Engineer: The target is a bacterial YCII-related domain-containing protein.

Target sequence: MQFIVIGRDGTDEGAMARRQAVRDNHLALAQKLKAEGKMLYAAALLDEEERMVGSAMFMEFEDRAALDAWLDVEPYIIGDVWRDIEVTQCKIPSFIKP

Starting minibinder: MEEELRRILREHIPDISEEDLEGLVEAAREAVRKGERPERGIYEFFRKLGPNVYRLPEEARRRIREMIRAR

Co-folded model of the target and the binder:
Amino acid sequence: MQFIVIGRDGTDEGAMARRQAVRDNHLALAQKLKAEGKMLYAAALLDEEERMVGSAMFMEFEDRAALDAWLDVEPYIIGDVWRDIEVTQCKIPSFIKP
Amino acid sequence: MEEELRRILREHIPDISEEDLEGLVEAAREAVRKGERPERGIYEFFRKLGPNVYRLPEEARRRIREMIRAR
Repeated sequence: MQFIVIGRDGTDEGAMARRQAVRDNHLALAQKLKAEGKMLYAAALLDEEERMVGSAMFMEFEDRAALDAWLDVEPYIIGDVWRDIEVTQCKIPSFIKP
Repeated sequence: MEEELRRILREHIPDISEEDLEGLVEAAREAVRKGERPERGIYEFFRKLGPNVYRLPEEARRRIREMIRAR
């Protein structure tokens, strides 16, 4: 099953500090998920001033329970970086899929 | 739900303070109350759980999500 996961950062003055505090943990988990074929693509969302305001990820898991198991331990959720999380099931055309 | 949740949390986090335990129970109650979109409340619950999330086996975390979603 494939999903688009959009996390949006808080807009308060502490938001960037919270992102920085857990960034290494987030990237370590992301590298593991990529190696396992579960994180297909990821990008930081930027505003017009190129500041990081969120994250967008294309994910592939066996089922919704496997996605939930990831989000339970995601450093950007636990560390209060993403304050709005949207999950949408999707289908990536095979010629697009990395 | 609340008594099963307390049992799960005490089993896996035996050093949890009563204040933190009741805070997590309240967070779960609020997640249920939000109705049609419990997912935001589930994320708030696991955020409040913080590093203790790693002390819960996946099955325990799944059971907590099921309890919140069933309401």

Analyst: Every structure and outcome here is computed, with no experimental measurement behind it.

Engineer: The first step puts tyrosine in place of binder Arg62, which has no steady target contact, and glutamine in place of Arg65, which forms salt bridges with target Asp68 and Asp72. Does that give the target a stronger partner?

Analyst: No, a far weaker one is predicted, with no reliable pose. Losing the salt bridges is a plausible cause, but the two substitutions cannot be judged separately. The starting design remains our template.

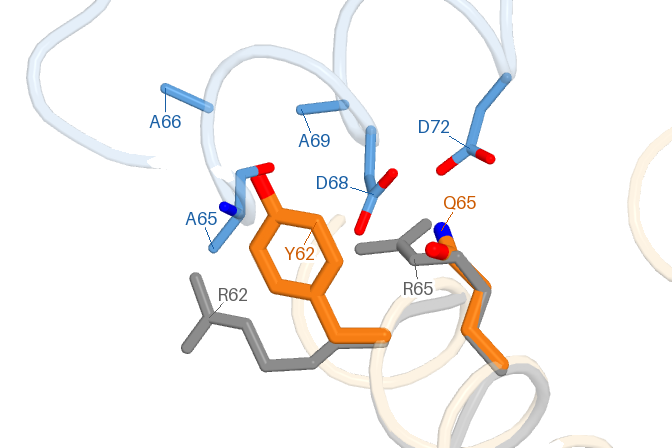
Glutamine in place of Arg65 and tyrosine in place of Arg62, overlaid on the earlier pose near target Asp68 and Asp72, with old side chains gray, new ones orange and target residues blue. Throughout, dashed lines are the polar contacts of just the one model drawn; the discussion ignores those that don't recur across predictions.

Engineer: Binder Val53 rests against target Ile78. Is a variant with alanine in its place worth synthesizing for tighter binding?

Analyst: Yes, it is predicted to bind better and becomes the template. Ala53 only grazes target Asp72 and Ile78, but binder Arg61 gains packing on target Val73, and Arg65 on Asp72. Binder Tyr43 and Arg47 lose contacts with target Ile77. The smaller side chain may let the neighboring helix settle closer.

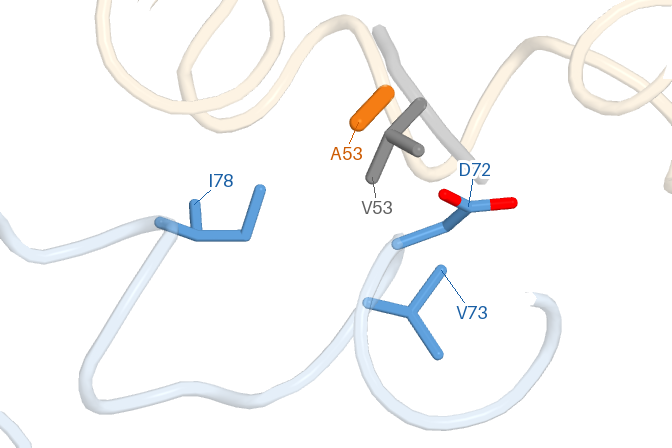
Alanine in place of Val53, near target Asp72, Val73 and Ile78.

Engineer: Binder Tyr54 touches target Val73 and Ile78 and hydrogen-bonds to the Val73 backbone, while Arg65 pairs with the two aspartates. Is glutamine in place of Tyr54, with lysine in place of Arg65, expected to increase affinity?

Analyst: No, a large decrease is expected, and no dependable pose emerges. Keeping a positive charge at 65 is not enough in this combination, though either substitution could be responsible.

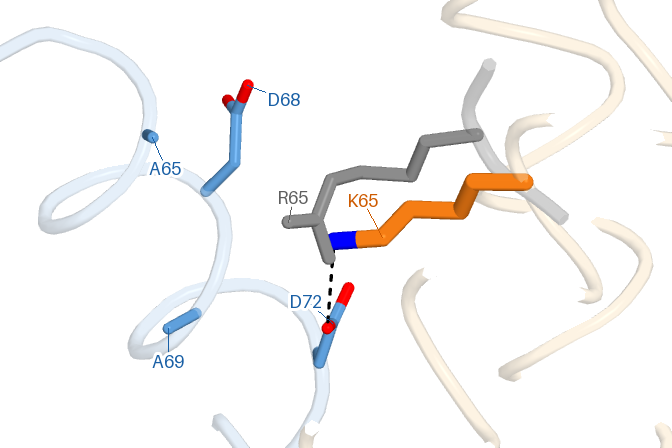
Lysine in place of Arg65, near target Asp68, Ala69 and Asp72.

Engineer: Could you check whether isoleucine in place of Phe46, which lies against target Asp72 from the binder's third helix, makes a stronger partner?

Analyst: Yes, a stronger one is predicted, and it becomes the template. Ile46 packs against target Ile77 and Ile78, and binder Tyr43 regains Ile77. A branched hydrocarbon among isoleucines is probably a better match than an aromatic ring against a carboxylate.

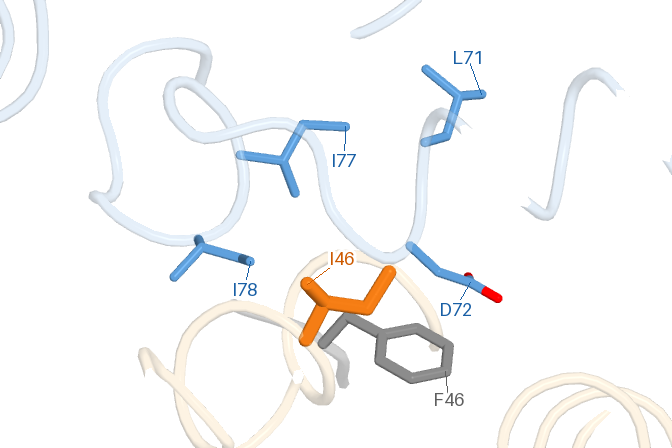
Isoleucine in place of Phe46, near target Asp72, Ile77 and Ile78.

Engineer: Arg61, on the binder's fifth helix, forms a salt bridge with target Asp72 and touches Val73. Is tyrosine in its place worth making?

Analyst: No, predicted binding is worse. Tyr61 still touches Asp72 but cannot pair with its charge, and binder Tyr54 loses its backbone hydrogen bond. Both losses probably contribute.

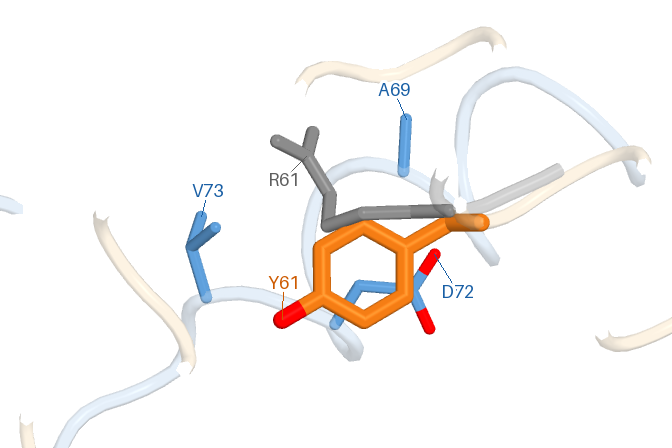
Tyrosine in place of Arg61, near target Ala69, Asp72 and Val73.

Engineer: Is serine in place of binder Pro51, which just brushes target Ile78, expected to raise affinity?

Analyst: No, essentially no change is expected, so the template keeps proline. Serine makes the same glancing contact, suggesting that neither side chain contributes much to the interface.

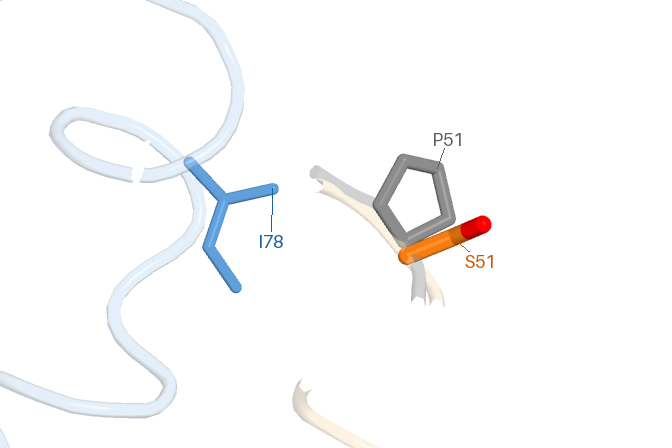
Serine in place of Pro51, near target Ile78.

Engineer: Binder Arg47 makes a salt bridge with target Asp80 and a hydrogen bond to the Trp82 backbone. Does leucine in its place give a stronger partner?

Analyst: No, a weaker one is predicted. Leucine still lies against Asp80 but makes neither polar interaction, and binder Ile46 loses target Ile78. Packing alone seems insufficient here.

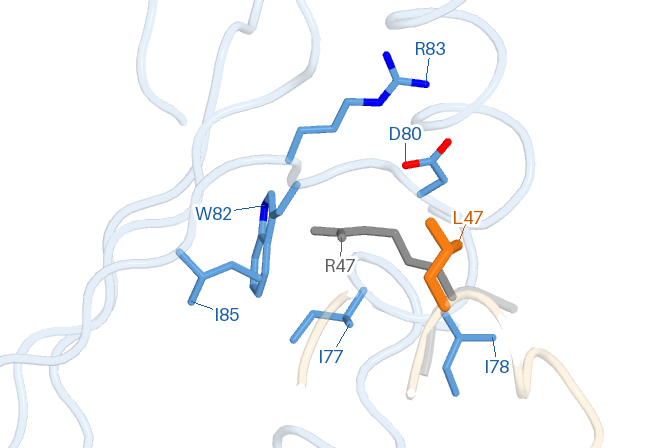
Leucine in place of Arg47, near target Asp80 and Trp82.

Engineer: Lys34, on the binder's second helix, has no lasting contact with the target. Is alanine in its place worth synthesizing?

Analyst: Yes, likely so: predicted binding improves, and Ala34 joins the template. It has no steady target contact either, so the contacts do not explain the gain.

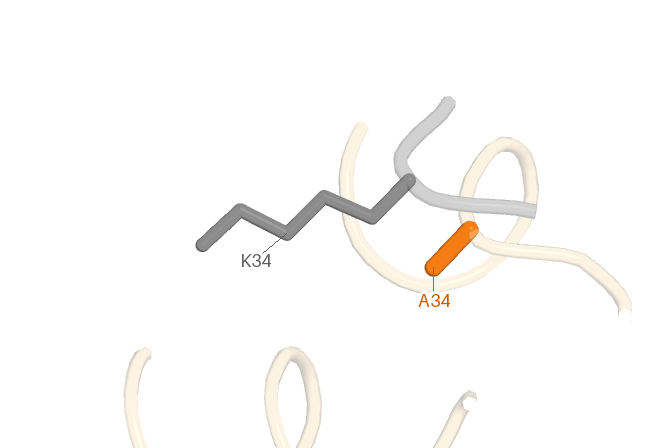
Alanine in place of Lys34, with no target residue close enough to draw.

Engineer: Gly50 sits in a binder loop, lightly touching target Ile78. Is asparagine in its place expected to increase affinity?

Analyst: No, a large decrease is expected, with no trustworthy pose. The loop may need backbone angles that favor glycine, or it may lack room for a side chain.

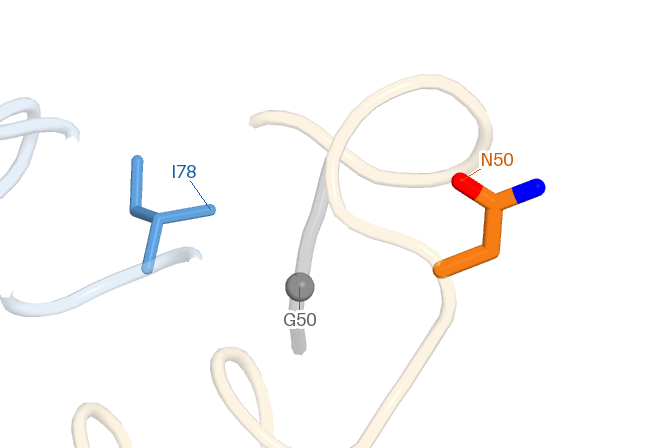
Asparagine in place of Gly50, overlaid on the earlier pose near target Ile78.

Engineer: Binder Arg65 both packs and pairs with target Asp68 and Asp72. Would asparagine in its place make a stronger partner?

Analyst: No, the modelled partner is weaker. Asn65 hydrogen-bonds to Asp72, but both salt bridges go, as does that of binder Arg61. Binder Glu58 also loses target Ala69, although binder Arg69 gains packing on Asp68. A short, neutral amide seems a poor match for this acidic patch.

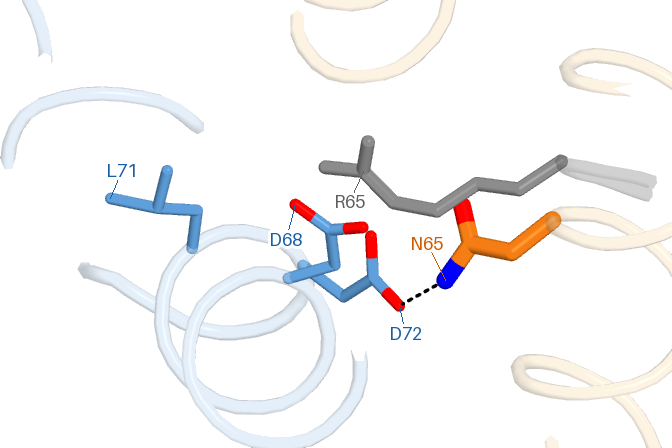
Asparagine in place of Arg65, near target Asp68, Leu71 and Asp72.

Engineer: With Ala34 in the template, binder Arg61 still contacts target Asp72 and Val73. Is tyrosine in its place worth making now?

Analyst: No, it is again predicted to bind worse. Tyrosine touches Asp72 without a salt bridge, binder Tyr54 loses its hydrogen bond, and Arg65 no longer packs against Asp72. Arg61 may help seat its neighbors as well as supply charge.

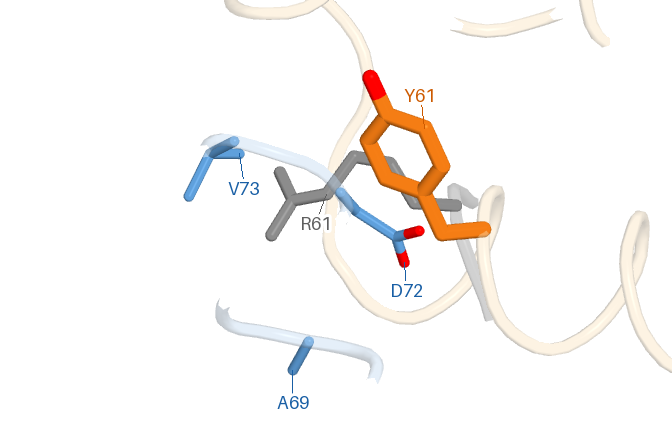
Tyrosine in place of Arg61, beside target Ala69, Asp72 and Val73.

Engineer: Is isoleucine in place of Tyr54, the binder's fourth-helix contact with target Val73 and Ile78, expected to improve affinity?

Analyst: No, a decrease is expected. Ile54 keeps Val73 but loses Ile78 and the backbone hydrogen bond, while binder Ile46, Arg61 and Arg65 each lose some packing. Hydrophobicity apparently cannot replace tyrosine's reach and hydroxyl.

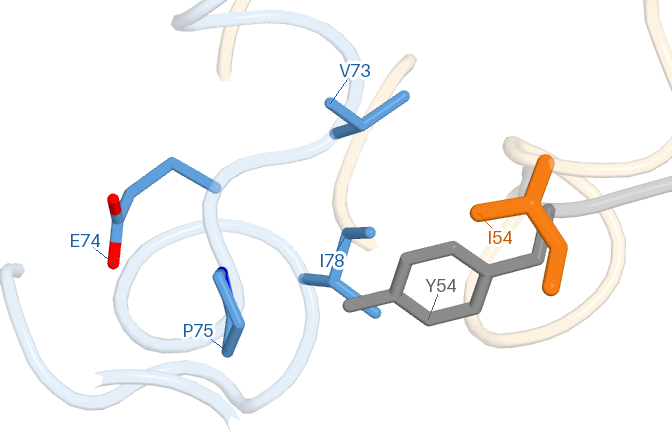
Isoleucine in place of Tyr54, near target Val73 and Ile78.

Engineer: Could you check whether tyrosine in place of binder Arg65, which bridges target Asp68 and Asp72, gives a stronger partner?

Analyst: No, a much weaker one is predicted. The ring rests on Asp72, with neither salt bridge and no Asp68 contact. Lost charge probably matters, as with asparagine, and a bulky ring may fit worse still.

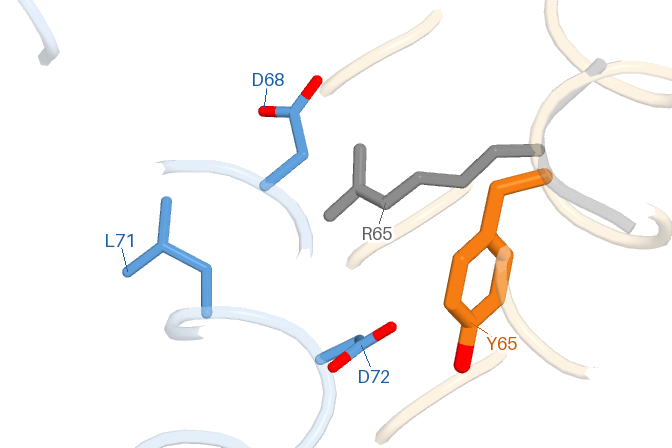
Tyrosine in place of Arg65, near target Asp68, Leu71 and Asp72.

Engineer: This step puts proline in place of binder Glu18, which has no steady target contact, and glutamate in place of Arg47, which holds target Asp80 and the Trp82 backbone. Is it worth synthesizing?

Analyst: No, computed binding is worse. Glu47 brings a negative charge against Asp80 and loses the hydrogen bond, while Pro18 stays out of steady contact. Repulsion is a likely cause, but proline could also disturb the second helix.

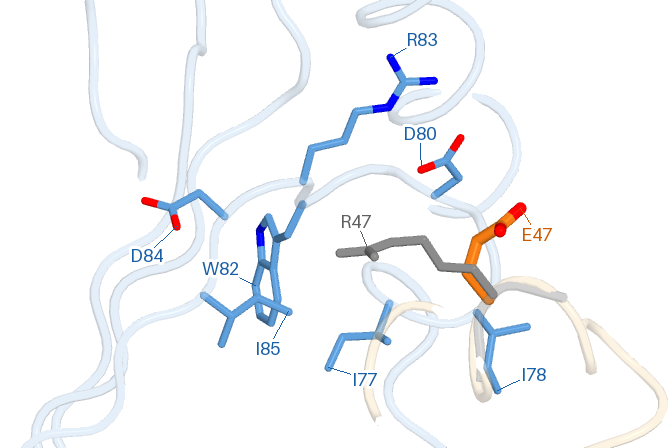
Glutamate in place of Arg47, near target Asp80 and Trp82.

Engineer: Is phenylalanine in place of binder Tyr54, which packs against target Val73 and Ile78 and bonds to the backbone, expected to increase affinity?

Analyst: No, a decrease is expected. The ring still touches both residues, but the hydrogen bond is gone, and binder Ile46, Ala53 and Arg61 lose packing. Since only the hydroxyl is removed, it probably helps anchor this region.

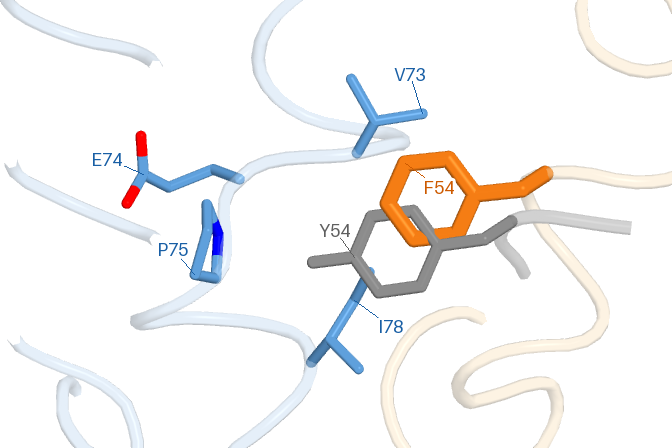
Phenylalanine in place of Tyr54, near target Val73 and Ile78.

Engineer: Binder Ile46 nestles against target Ile77 and Ile78. Does valine in its place give a stronger partner?

Analyst: No, a weaker one is predicted. Val46 touches target Asp72 and Ile77 but misses Ile78. Binder Arg61 loses its salt bridge, and Arg65 its packing on Asp72. Valine may be too short to span both isoleucines.

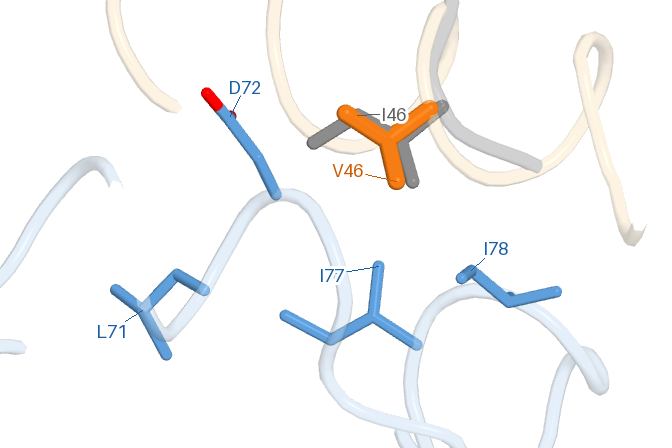
Valine in place of Ile46, near target Asp72, Ile77 and Ile78.

Engineer: Next come aspartate in place of Pro38, a binder loop residue without steady target contact, and lysine in place of Arg47, the partner of target Asp80 and Trp82. Is that worth making?

Analyst: Yes, tighter binding is predicted, and both enter the template. Lys47 keeps the salt bridge and backbone hydrogen bond and adds packing on target Ile77, while Asp38 makes no steady contact. The added packing may help, but neither substitution can be credited alone.

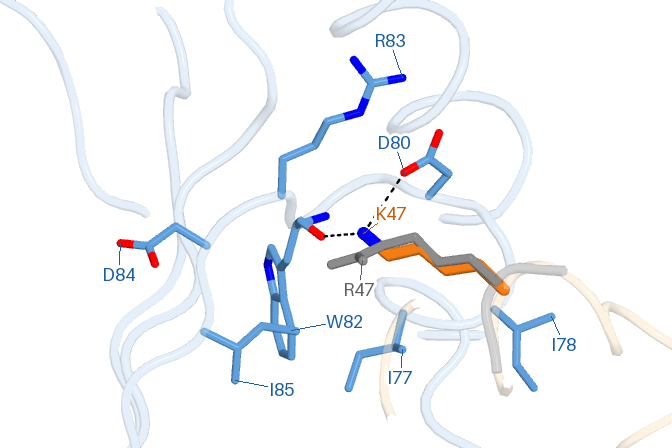
Lysine in place of Arg47, near target Ile77, Asp80 and Trp82.

Engineer: Is arginine in place of binder Ile46, which contacts target Ile77 and Ile78, expected to raise affinity?

Analyst: No, a large decrease is expected. Arg46 forms salt bridges with target Asp68 and Asp72, bonds to the Asp68 backbone, and touches Leu71 and Ile77. However, it gives up Ile78, which binder Pro51 now packs against, and binder Lys47 loses Ile77 and its Trp82 hydrogen bond. Burying a charge here may cost more than the new bonds repay.

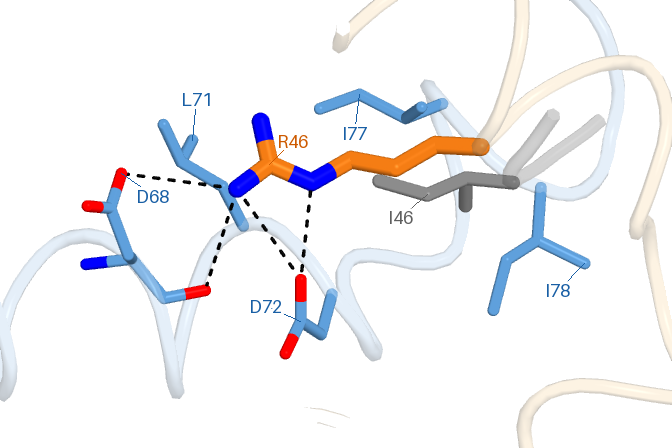
Arginine in place of Ile46, near target Asp68, Asp72, Ile77 and Ile78.

Engineer: Which design comes out best overall?

Analyst: The template carrying Ala34, Asp38, Ile46, Lys47 and Ala53. It is predicted to bind far better than the start, with a confidently modelled interface.

Final sequence: MEEELRRILREHIPDISEEDLEGLVEAAREAVRAGERDERGIYEFIKKLGPNAYRLPEEARRRIREMIRAR

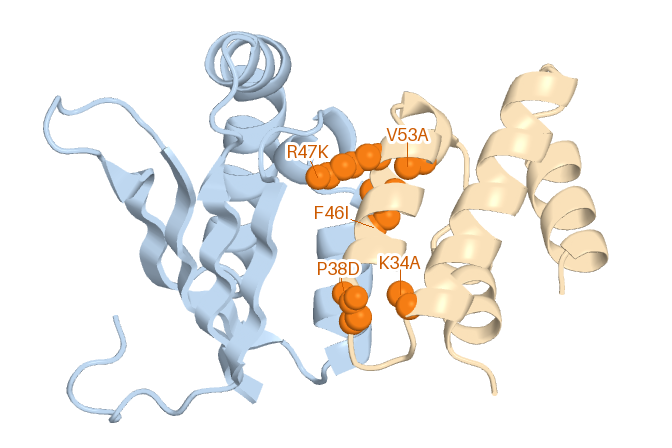
The final complex, with the target pale blue, the binder pale orange and side chains that differ from the start as orange spheres.

Engineer: What does this target want from a binder?

Analyst: The predictions favor well-fitted hydrophobic packing flanked by positive charges. On the binder, that means arginines at 61 and 65 for the acidic patch of target Asp68 and Asp72, and a long cation at 47, lysine in the best design, for target Asp80 and the Trp82 backbone. Isoleucine suits position 46, against target Ile77 and Ile78, and tyrosine suits 54, with its hydroxyl reaching the target's Val73 backbone. Small residues are favored nearby: glycine at 50 and alanine at 53. Binder Tyr43 packs against target Leu71, Ile77 and Ile85, and binder Glu39 pairs with target Arg64, though no step tests either.

The predictions argue against removing the positive charge at 47, 61 or 65, dropping the hydroxyl at 54, and putting a shorter, aromatic or positively charged side chain at 46, even one that adds salt bridges.